Designing a minibinder against MsrB

The target is peptide methionine sulfoxide reductase MsrB.

Target sequence: MARSSEEWKDKVKDKLDANQMNVCFGAGTEPPFTGKYWDHHEKGHYECTVCGQNLFDSNTKYDSGSGWPSFYDVVEKSNLKLEEDLSLGMRRVEVLCSNCGSHLGHVFEDGPQPTGLRYCINSASLQFVAEDGTRDEAEGGEGQEDTTSEGGQGSGGEY

Starting binder, the first template: QRRREYILAVYLLKKAKRFPLMREVIEESLDDEELRRDFEEFNEASKKRDSARAKRLFKRIEERLGRKFLERGGSEEELKRFEKNPYVDQ

Modelled complex:
């Protein structure tokens, strides 16, 4: 029926880099202030980088000062799965993509009105889509397009 | 002042709220030319969204702070607790 986490992991292993794989499938947390989106203010929406499910709208994004992208609401509650996380001697509520099970981050009750919630999300789990449909490229690879980082080096590079 | 110039130093001092020795080590690191340079480069990498470089600098800073903590008589167990402590606000 629905694709398992292991099937998703295999499907994206050539698209995502090691950090993205560790966060999404290993429940890792990227260090603060190192991601693409903690200081990101463009209008659009944020999708799960694993499966493409729409997760957060830029209108709910705010500057929390935490070093991670923060949202006070999700586009649709059923797009997230919440699980208790007792790791590290703390009780937190883990936030997962409901479609693929990707680890996104945690939710806290110290956020702003109207919800009082702070979804504290790893940039490594997100893919931004601008209002005009433009997407950021995945960091793990050039995708399936035959574009090289040394395109001008003359080593069989073609677009 | 000086610590306010470095986004990661501000964050680590907050994380070290309940770790007095580590807090001292972090504050001393702002007078260490090598670590101060690392903090400055981290600011640059972070603001330019150079994520790979920022992550490498984070790891380097964490390792150097850990070494200083142990040299000051900190225990490996306390260092592990500091490093495993959930990132503030995550």
């Amino acid at each position: 029926m629905a694709r398992s986490s292991e099937e998703w992991k295999d499907k994206v292993k050539d698209k995502l880099d090691a950090n993205q794989m560790n966060v999404c499938f290993g429940a890792g947390t990227e260090p603060p202030f190192t991601g693409k989106y903690w200081d990101h203010h463009e209008k659009g929406h944020y999708e799960c980088t694993v499966c493409g499910q729409n997760l957060f709208d830029s209108n709910t994004k705010y500057d929390s000062g935490s070093g991670w992208p923060s949202f006070y609401d999700v586009v649709e509650k059923s797009n997230l799965k919440l699980e208790e996380d007792l790791s590290l001697g703390m009780r937190r509520v883990e936030v997962l993509c409901s479609n693929c099970g990707s680890h996104l981050g945690h939710v806290f009750e110290d956020g702003p009105q109207p919800t009082g919630l702070r979804y504290c999300i790893n940039s490594a789990s997100l893919q931004f889509v601008a209002e005009d449909g433009t997407r950021d490229e995945a960091e793990g690879g050039e995708g399936q397009e035959d574009t090289t980082s040394e395109g001008g080096q003359g080593s069989g590079g073609e677009y | 002042q000086r610590r306010r110039e470095y986004i990661l130093a501000v964050y680590l001092l907050k994380k070290a709220k309940r770790f007095p020795l580590m807090r001292e080590v972090i504050e001393e690191s702002l007078d260490d030319e090598e670590l101060r340079r690392d903090f400055e480069e981290f600011n640059e990498a972070s603001k330019k969204r150079d994520s790979a470089r920022a992550k490498r600098l984070f790891k380097r800073i964490e390792e150097r702070l850990g070494r200083k903590f142990l040299e000051r008589g900190g225990s490996e167990e306390e260092l592990k607790r500091f490093e495993k402590n959930p990132y503030v606000d995550q």

All structures and outcomes here are computed, by scoring the interface of predicted complexes, and none is measured.

1. What does A54E+K55M do in the binder's fourth helix? Predicted affinity falls sharply. In the template, both residues rest on target T34, and K55 also hydrogen-bonds to it and touches target N19 and P31. The mutant cannot be placed reliably on the target. Crowding by glutamate or loss of the lysine's hydrogen bonds could be responsible.

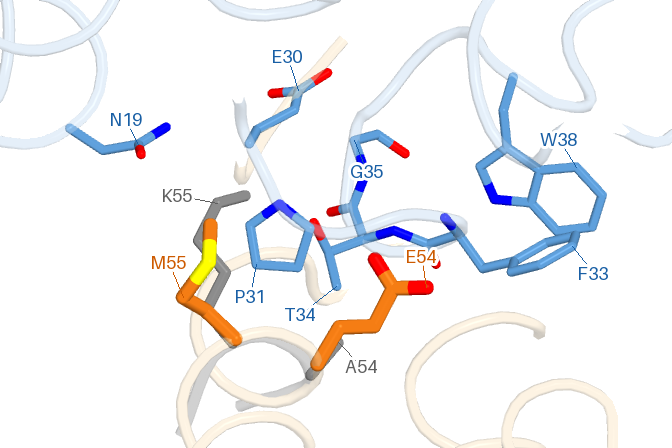
A54E+K55M laid onto the template's pose near target P31 and T34, with old side chains gray, new ones orange and target residues blue. Only one of the repeated predictions is pictured each time, with dashes for its possible hydrogen bonds; the discussion ignores those that don't recur across predictions.

2. How does K47L+S51N fare, in the third and fourth helices? It is inferior by the score. Leucine cannot keep K47's salt bridge to target D39, and N51 lies against target T34 without serine's hydrogen bond to that backbone. Binder S46 also loses its bond to target W38. These polar losses probably matter, though either swap could be to blame.

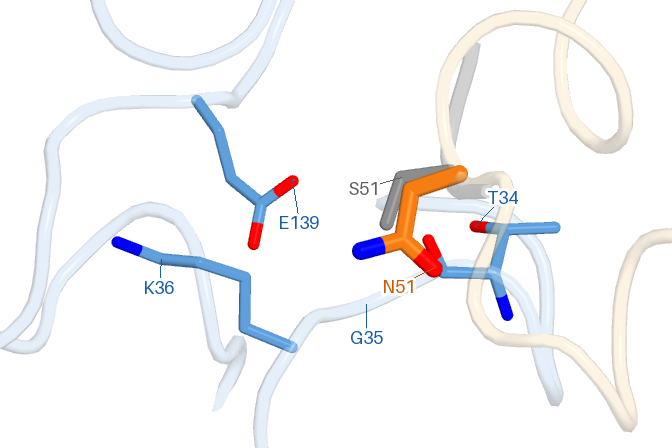
S51N beside target T34, G35 and K36.

3. What follows from N85L+V88P, in the binder's C-terminal loop? The pair is predicted to strengthen binding and joins the template. V88 only grazes target S66 and W68, whereas proline, in a shifted pose, sits against target L88 and M90 and makes a backbone hydrogen bond to target R92. L85 brushes target L88, and binder R49 gains contact with target W38 and D39, although S46 and S51 lose hydrogen bonds. Proline's rigidity may hold the loop in a useful shape, but neither swap is tested alone.

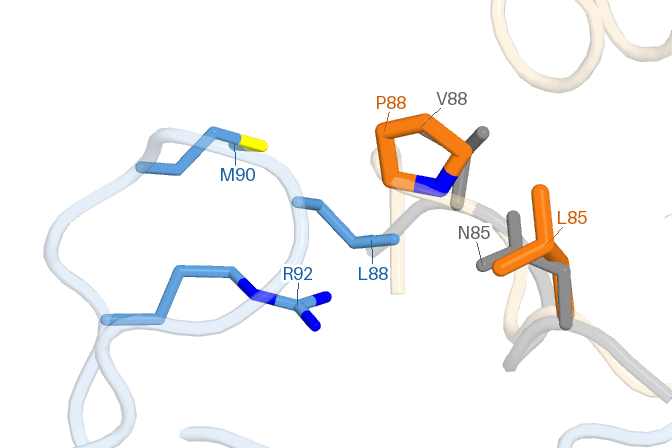
N85L+V88P near target L88, M90 and R92, with the old binder laid onto the new pose.

4. What about Y11F+K55H, in the first and fourth helices? Predicted affinity rises, and both swaps are carried forward. F11 keeps tyrosine's contacts with target P32, F33 and W68 while giving up a hydrogen bond to the backbone of target S66. H55 leans on target T34, as lysine does. The hydroxyl seems dispensable on this largely nonpolar patch, but the contacts do not explain the gain.

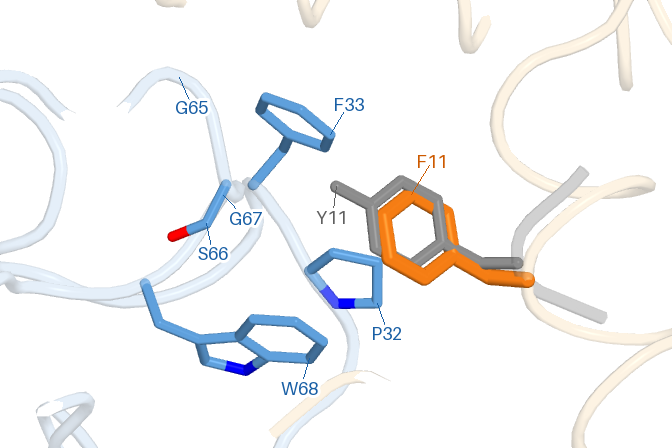
Y11F beside target P32, F33, S66 and W68.

5. Does L8I+H55M, in the same two helices, make a difference? It is predicted to weaken binding. I8 gains contact with target P32, and M55 stays on target T34, but binder P86 slips off target L88. The cause is unclear, and an added contact evidently does not guarantee a better design.

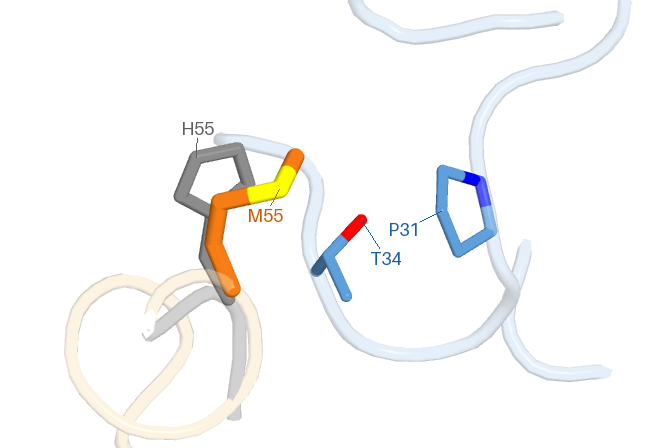
H55M next to target P31 and T34.

6. What happens with S51A+Q90R, in the fourth helix and at the C-terminus? This mutant is far inferior by the score. In the template, S51 hydrogen-bonds to target W38 and the backbone of target G35, which alanine's side chain cannot do. R90 still touches target T29 and W68 and bonds to target H106 and N122, but loses glutamine's contact with target C120. The pose shifts, and either the missing hydroxyl or the longer, charged arginine may be the cause.

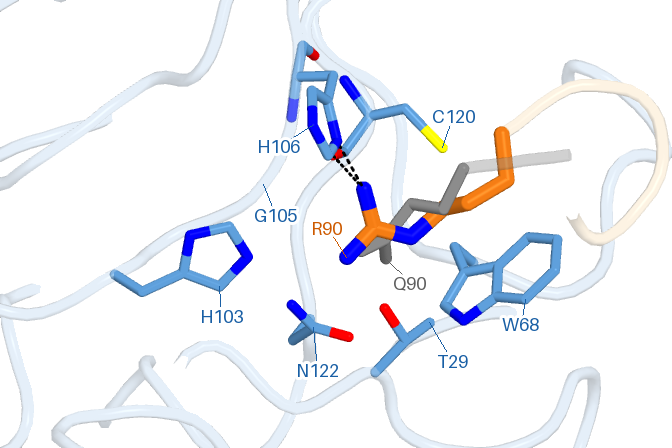
Q90R among target T29, W68, H106, C120 and N122.

7. How does F11L+P86V, in the first helix and terminal loop, compare? Predicted affinity falls steeply. L11 retains target P32 and F33 but no longer reaches target W68, while position 86 moves from target L88 to P32. As the pose changes, binder R49 stops resting on target W38 and D39. An aromatic ring may span the patch better than leucine, though the lost proline could also contribute.

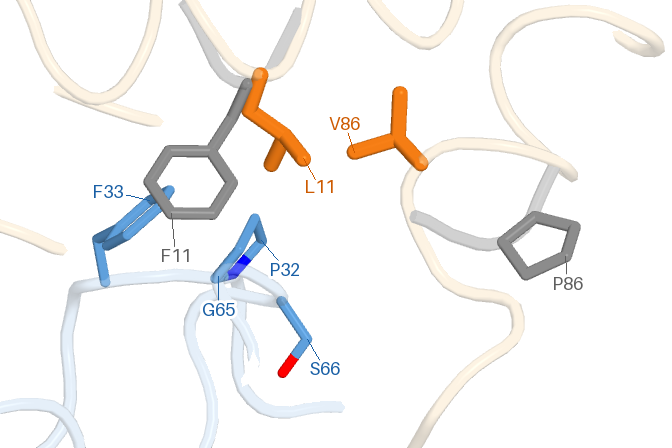
F11L+P86V near target P32 and F33, with the old binder laid onto the new pose.

8. What comes of L85M+D89P, both in the terminal loop? The pair is predicted to weaken binding greatly. M85 loses leucine's light touch on target L88. D89 lies against target W68, whereas P89 only skims target D110 and R118 in an altered pose. Proline restricts the backbone, and here it may impose a shape that draws the loop away from W68.

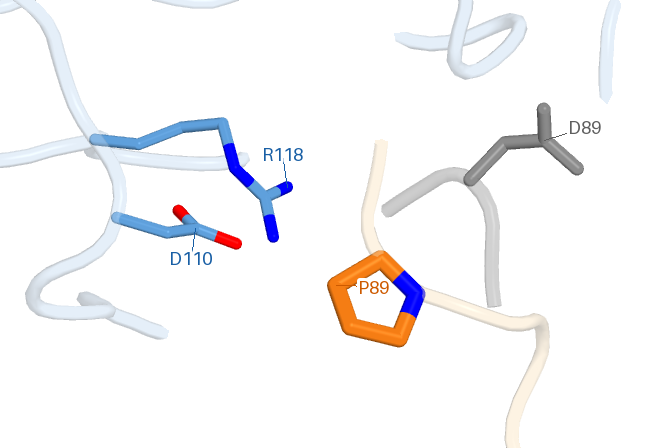
D89P near target D110 and R118, with the old binder laid onto the new pose.

9. And S46F+Q90S, in the third helix and at the C-terminus? By the score, it is far inferior. F46 adds target W38 to serine's contact with target F33, but nearby binder S51 loses its bond to W38. S90 keeps target W68 and gains a backbone bond to target R92, yet gives up target T29, H106, C120 and N122. Serine may be too short for this site, and phenylalanine may also disturb S51.

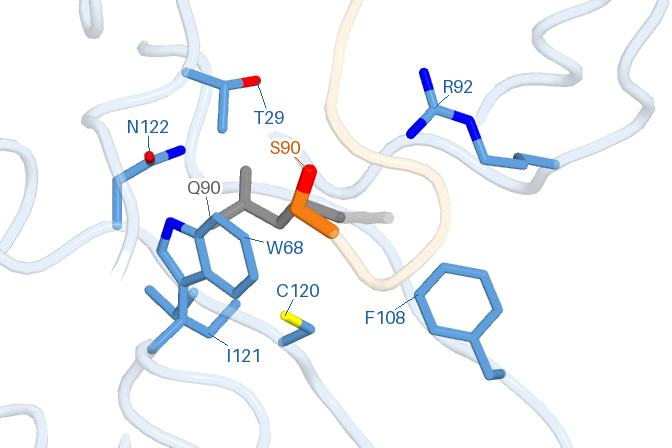
Q90S with target T29, W68, R92, C120 and N122.

10. What does K14R do alone, in the first helix? Predicted affinity is essentially unchanged, and the template keeps lysine. Neither side chain has a lasting contact with the target, so exchanging one positive residue for another plausibly matters little. Binder S51 stops resting on target T34, at no evident cost.

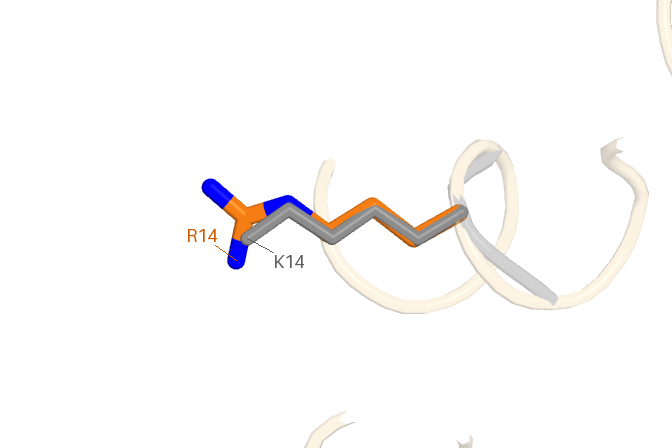
K14R, with the old binder laid onto the new pose and no target residue close enough to draw.

11. How does E5R+P88L fare, in loops near opposite ends of the binder? It is predicted to weaken binding considerably. Position 5 has no steady contact before or after. The new leucine still meets target L88 and M90 but lacks proline's backbone bond to target R92, which bonds to binder Q90 instead. Binder Y87 also loses its backbone bond to target T29. This suggests that proline supplies shape as well as nonpolar surface, although the charge reversal cannot be ruled out.

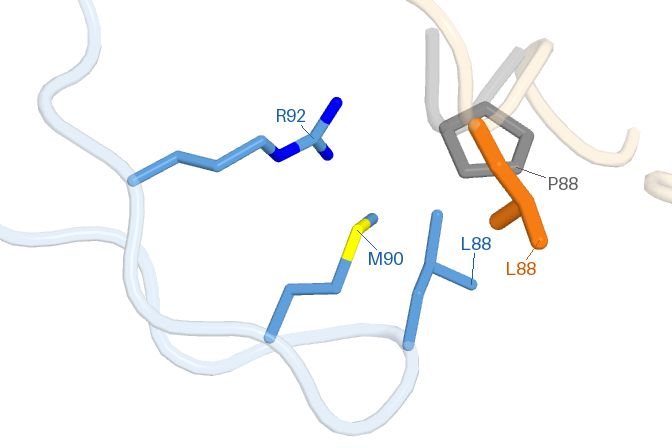
Binder swap P88L against target L88, M90 and R92.

12. What is the effect of F11V+L85M, in the first helix and terminal loop? Predicted affinity falls. Like leucine, V11 touches target P32 and F33 but misses W68, and M85 only grazes target L88 and M90. The pose moves, and binder R49 loses its salt bridge to target D39. A need for the ring at position 11 again fits, but this mutant does not isolate it.

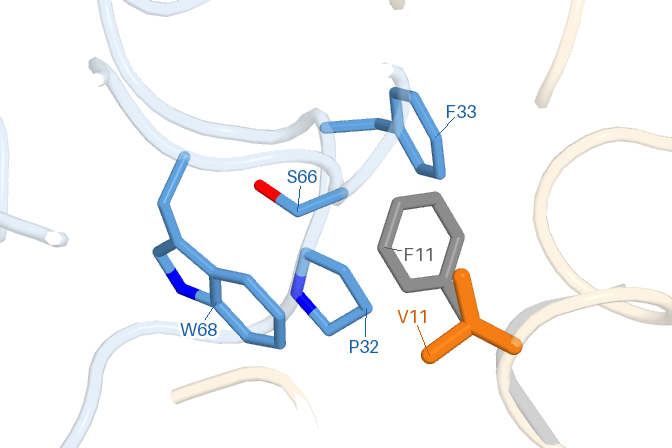
F11V near target P32, F33 and W68, with the old binder laid onto the new pose.

13. Does K17R, in the loop after the first helix, change anything? The score stays about level, and the swap is not kept. Lysine has no steady partner, while arginine touches target L88 and hydrogen-bonds to its backbone. The cost of ordering a flexible side chain may offset that gain.

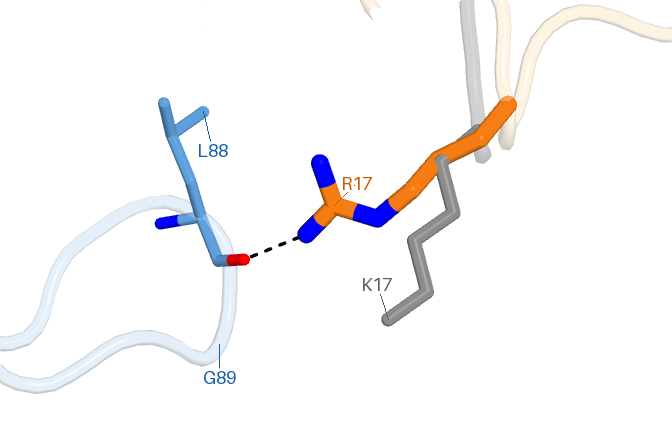
K17R beside target L88 and G89.

14. What does S51N do by itself, in the fourth helix? Predicted affinity falls a long way. Asparagine stays against target T34 but makes neither of serine's hydrogen bonds to target G35 and W38. Farther off, binder Y87 loses its bond to target T29, and binder P88 leaves target L88. Polarity alone seems insufficient here, probably because a short hydroxyl side chain fits the geometry better.

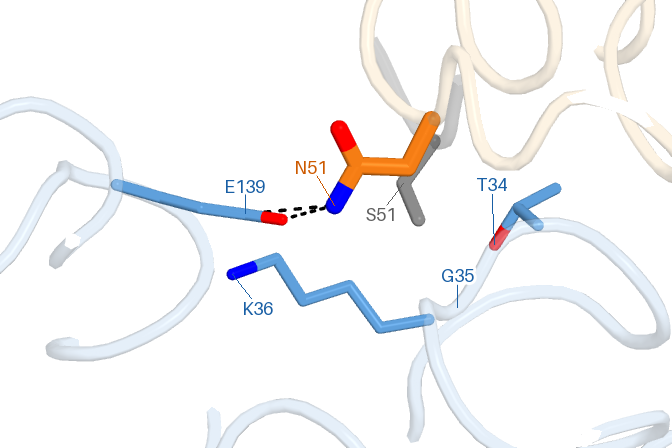
S51N near target T34 and G35, with the old binder laid onto the new pose.

15. What about F42K, in the third helix? The mutant is far inferior by the score. F42 lies against target F33 and T34, and with lysine no dependable binding pose emerges. The likely reason is that a flexible, charged chain cannot replace a flat hydrophobic ring against F33.

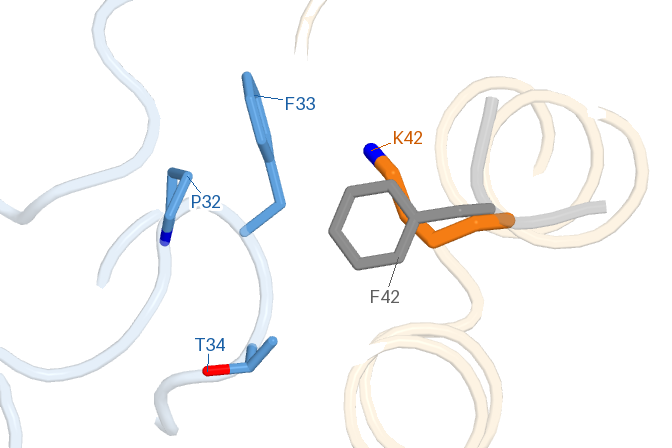
F42K laid onto the template's pose near target P32, F33 and T34.

16. How does F11W+S51R, in the first and fourth helices, turn out? It is predicted to weaken binding severely. The template has F11 on target P32, F33 and W68, and S51 bonded to target G35 and W38. The mutant's placement is too uncertain to assign contacts. Both new side chains are larger, so crowding at either site is plausible.

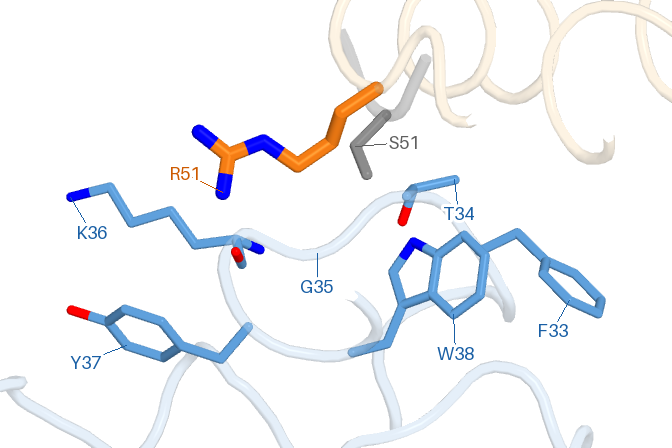
S51R laid onto the template's pose near target T34, G35 and W38.

17. What does S46V do, in the third helix? Predicted affinity rises, and the swap enters the template. Valine touches target F33, as serine does, and the only contact lost is that of binder S51 with target T34. With no new partner to explain the gain, a reasonable inference is that valine's methyl groups suit the aromatic ring better than a hydroxyl does.

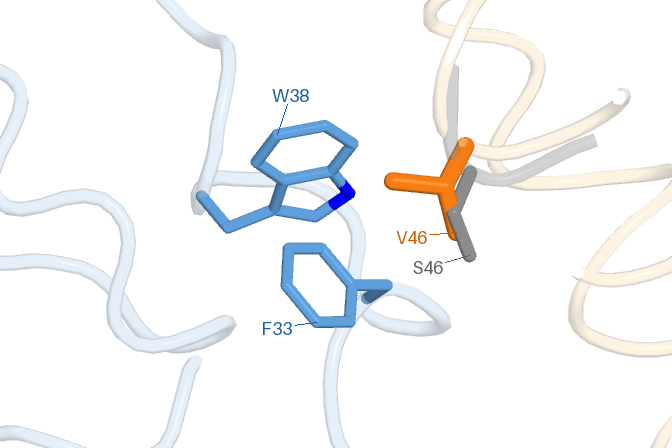
S46V beside target F33 and W38.

The best design is the starting binder with Y11F+S46V+K55H+N85L+V88P. It is far superior to the start by the score, and its interface is predicted with confidence.

Final sequence: QRRREYILAVFLLKKAKRFPLMREVIEESLDDEELRRDFEEFNEAVKKRDSARAHRLFKRIEERLGRKFLERGGSEEELKRFEKLPYPDQ

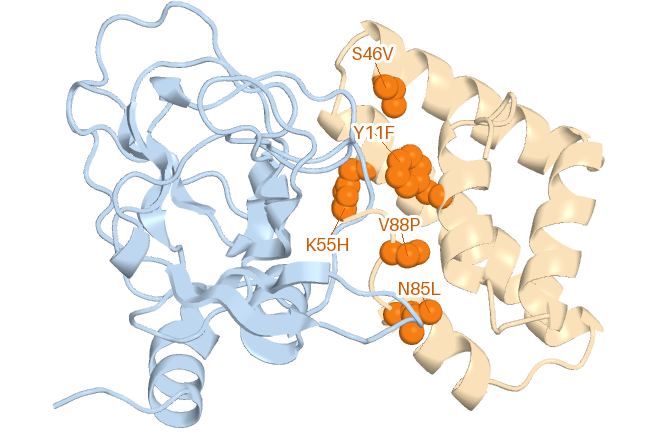
The whole final complex, with the target pale blue, the binder pale orange and side chains that differ from the start as orange spheres.

For this target, the predictions favor hydrophobic cover over target P31, P32, F33 and W68, supplied by binder I7, F11, F42, V46, F58 and Y87. Single swaps support phenylalanine over lysine at 42 and valine over serine at 46, while the case for phenylalanine at 11 rests on paired swaps. Beside that patch, they favor a small serine at binder position 51, bonded to target G35 and W38, with binder R49 pairing with target D39 and binder H55 on target T34.

In the binder's terminal loop, they favor L85 and P86 against target L88, proline at 88 against target M90 and R92, and glutamine at 90 reaching target C120 and N122. They argue most directly against a charge at 42 and a larger residue at 51. On the evidence of paired swaps, it also seems best to avoid aliphatic residues or tryptophan at 11, glutamate at 54, methionine at 55 or 85, proline at 89, and replacement of P86, P88 or Q90.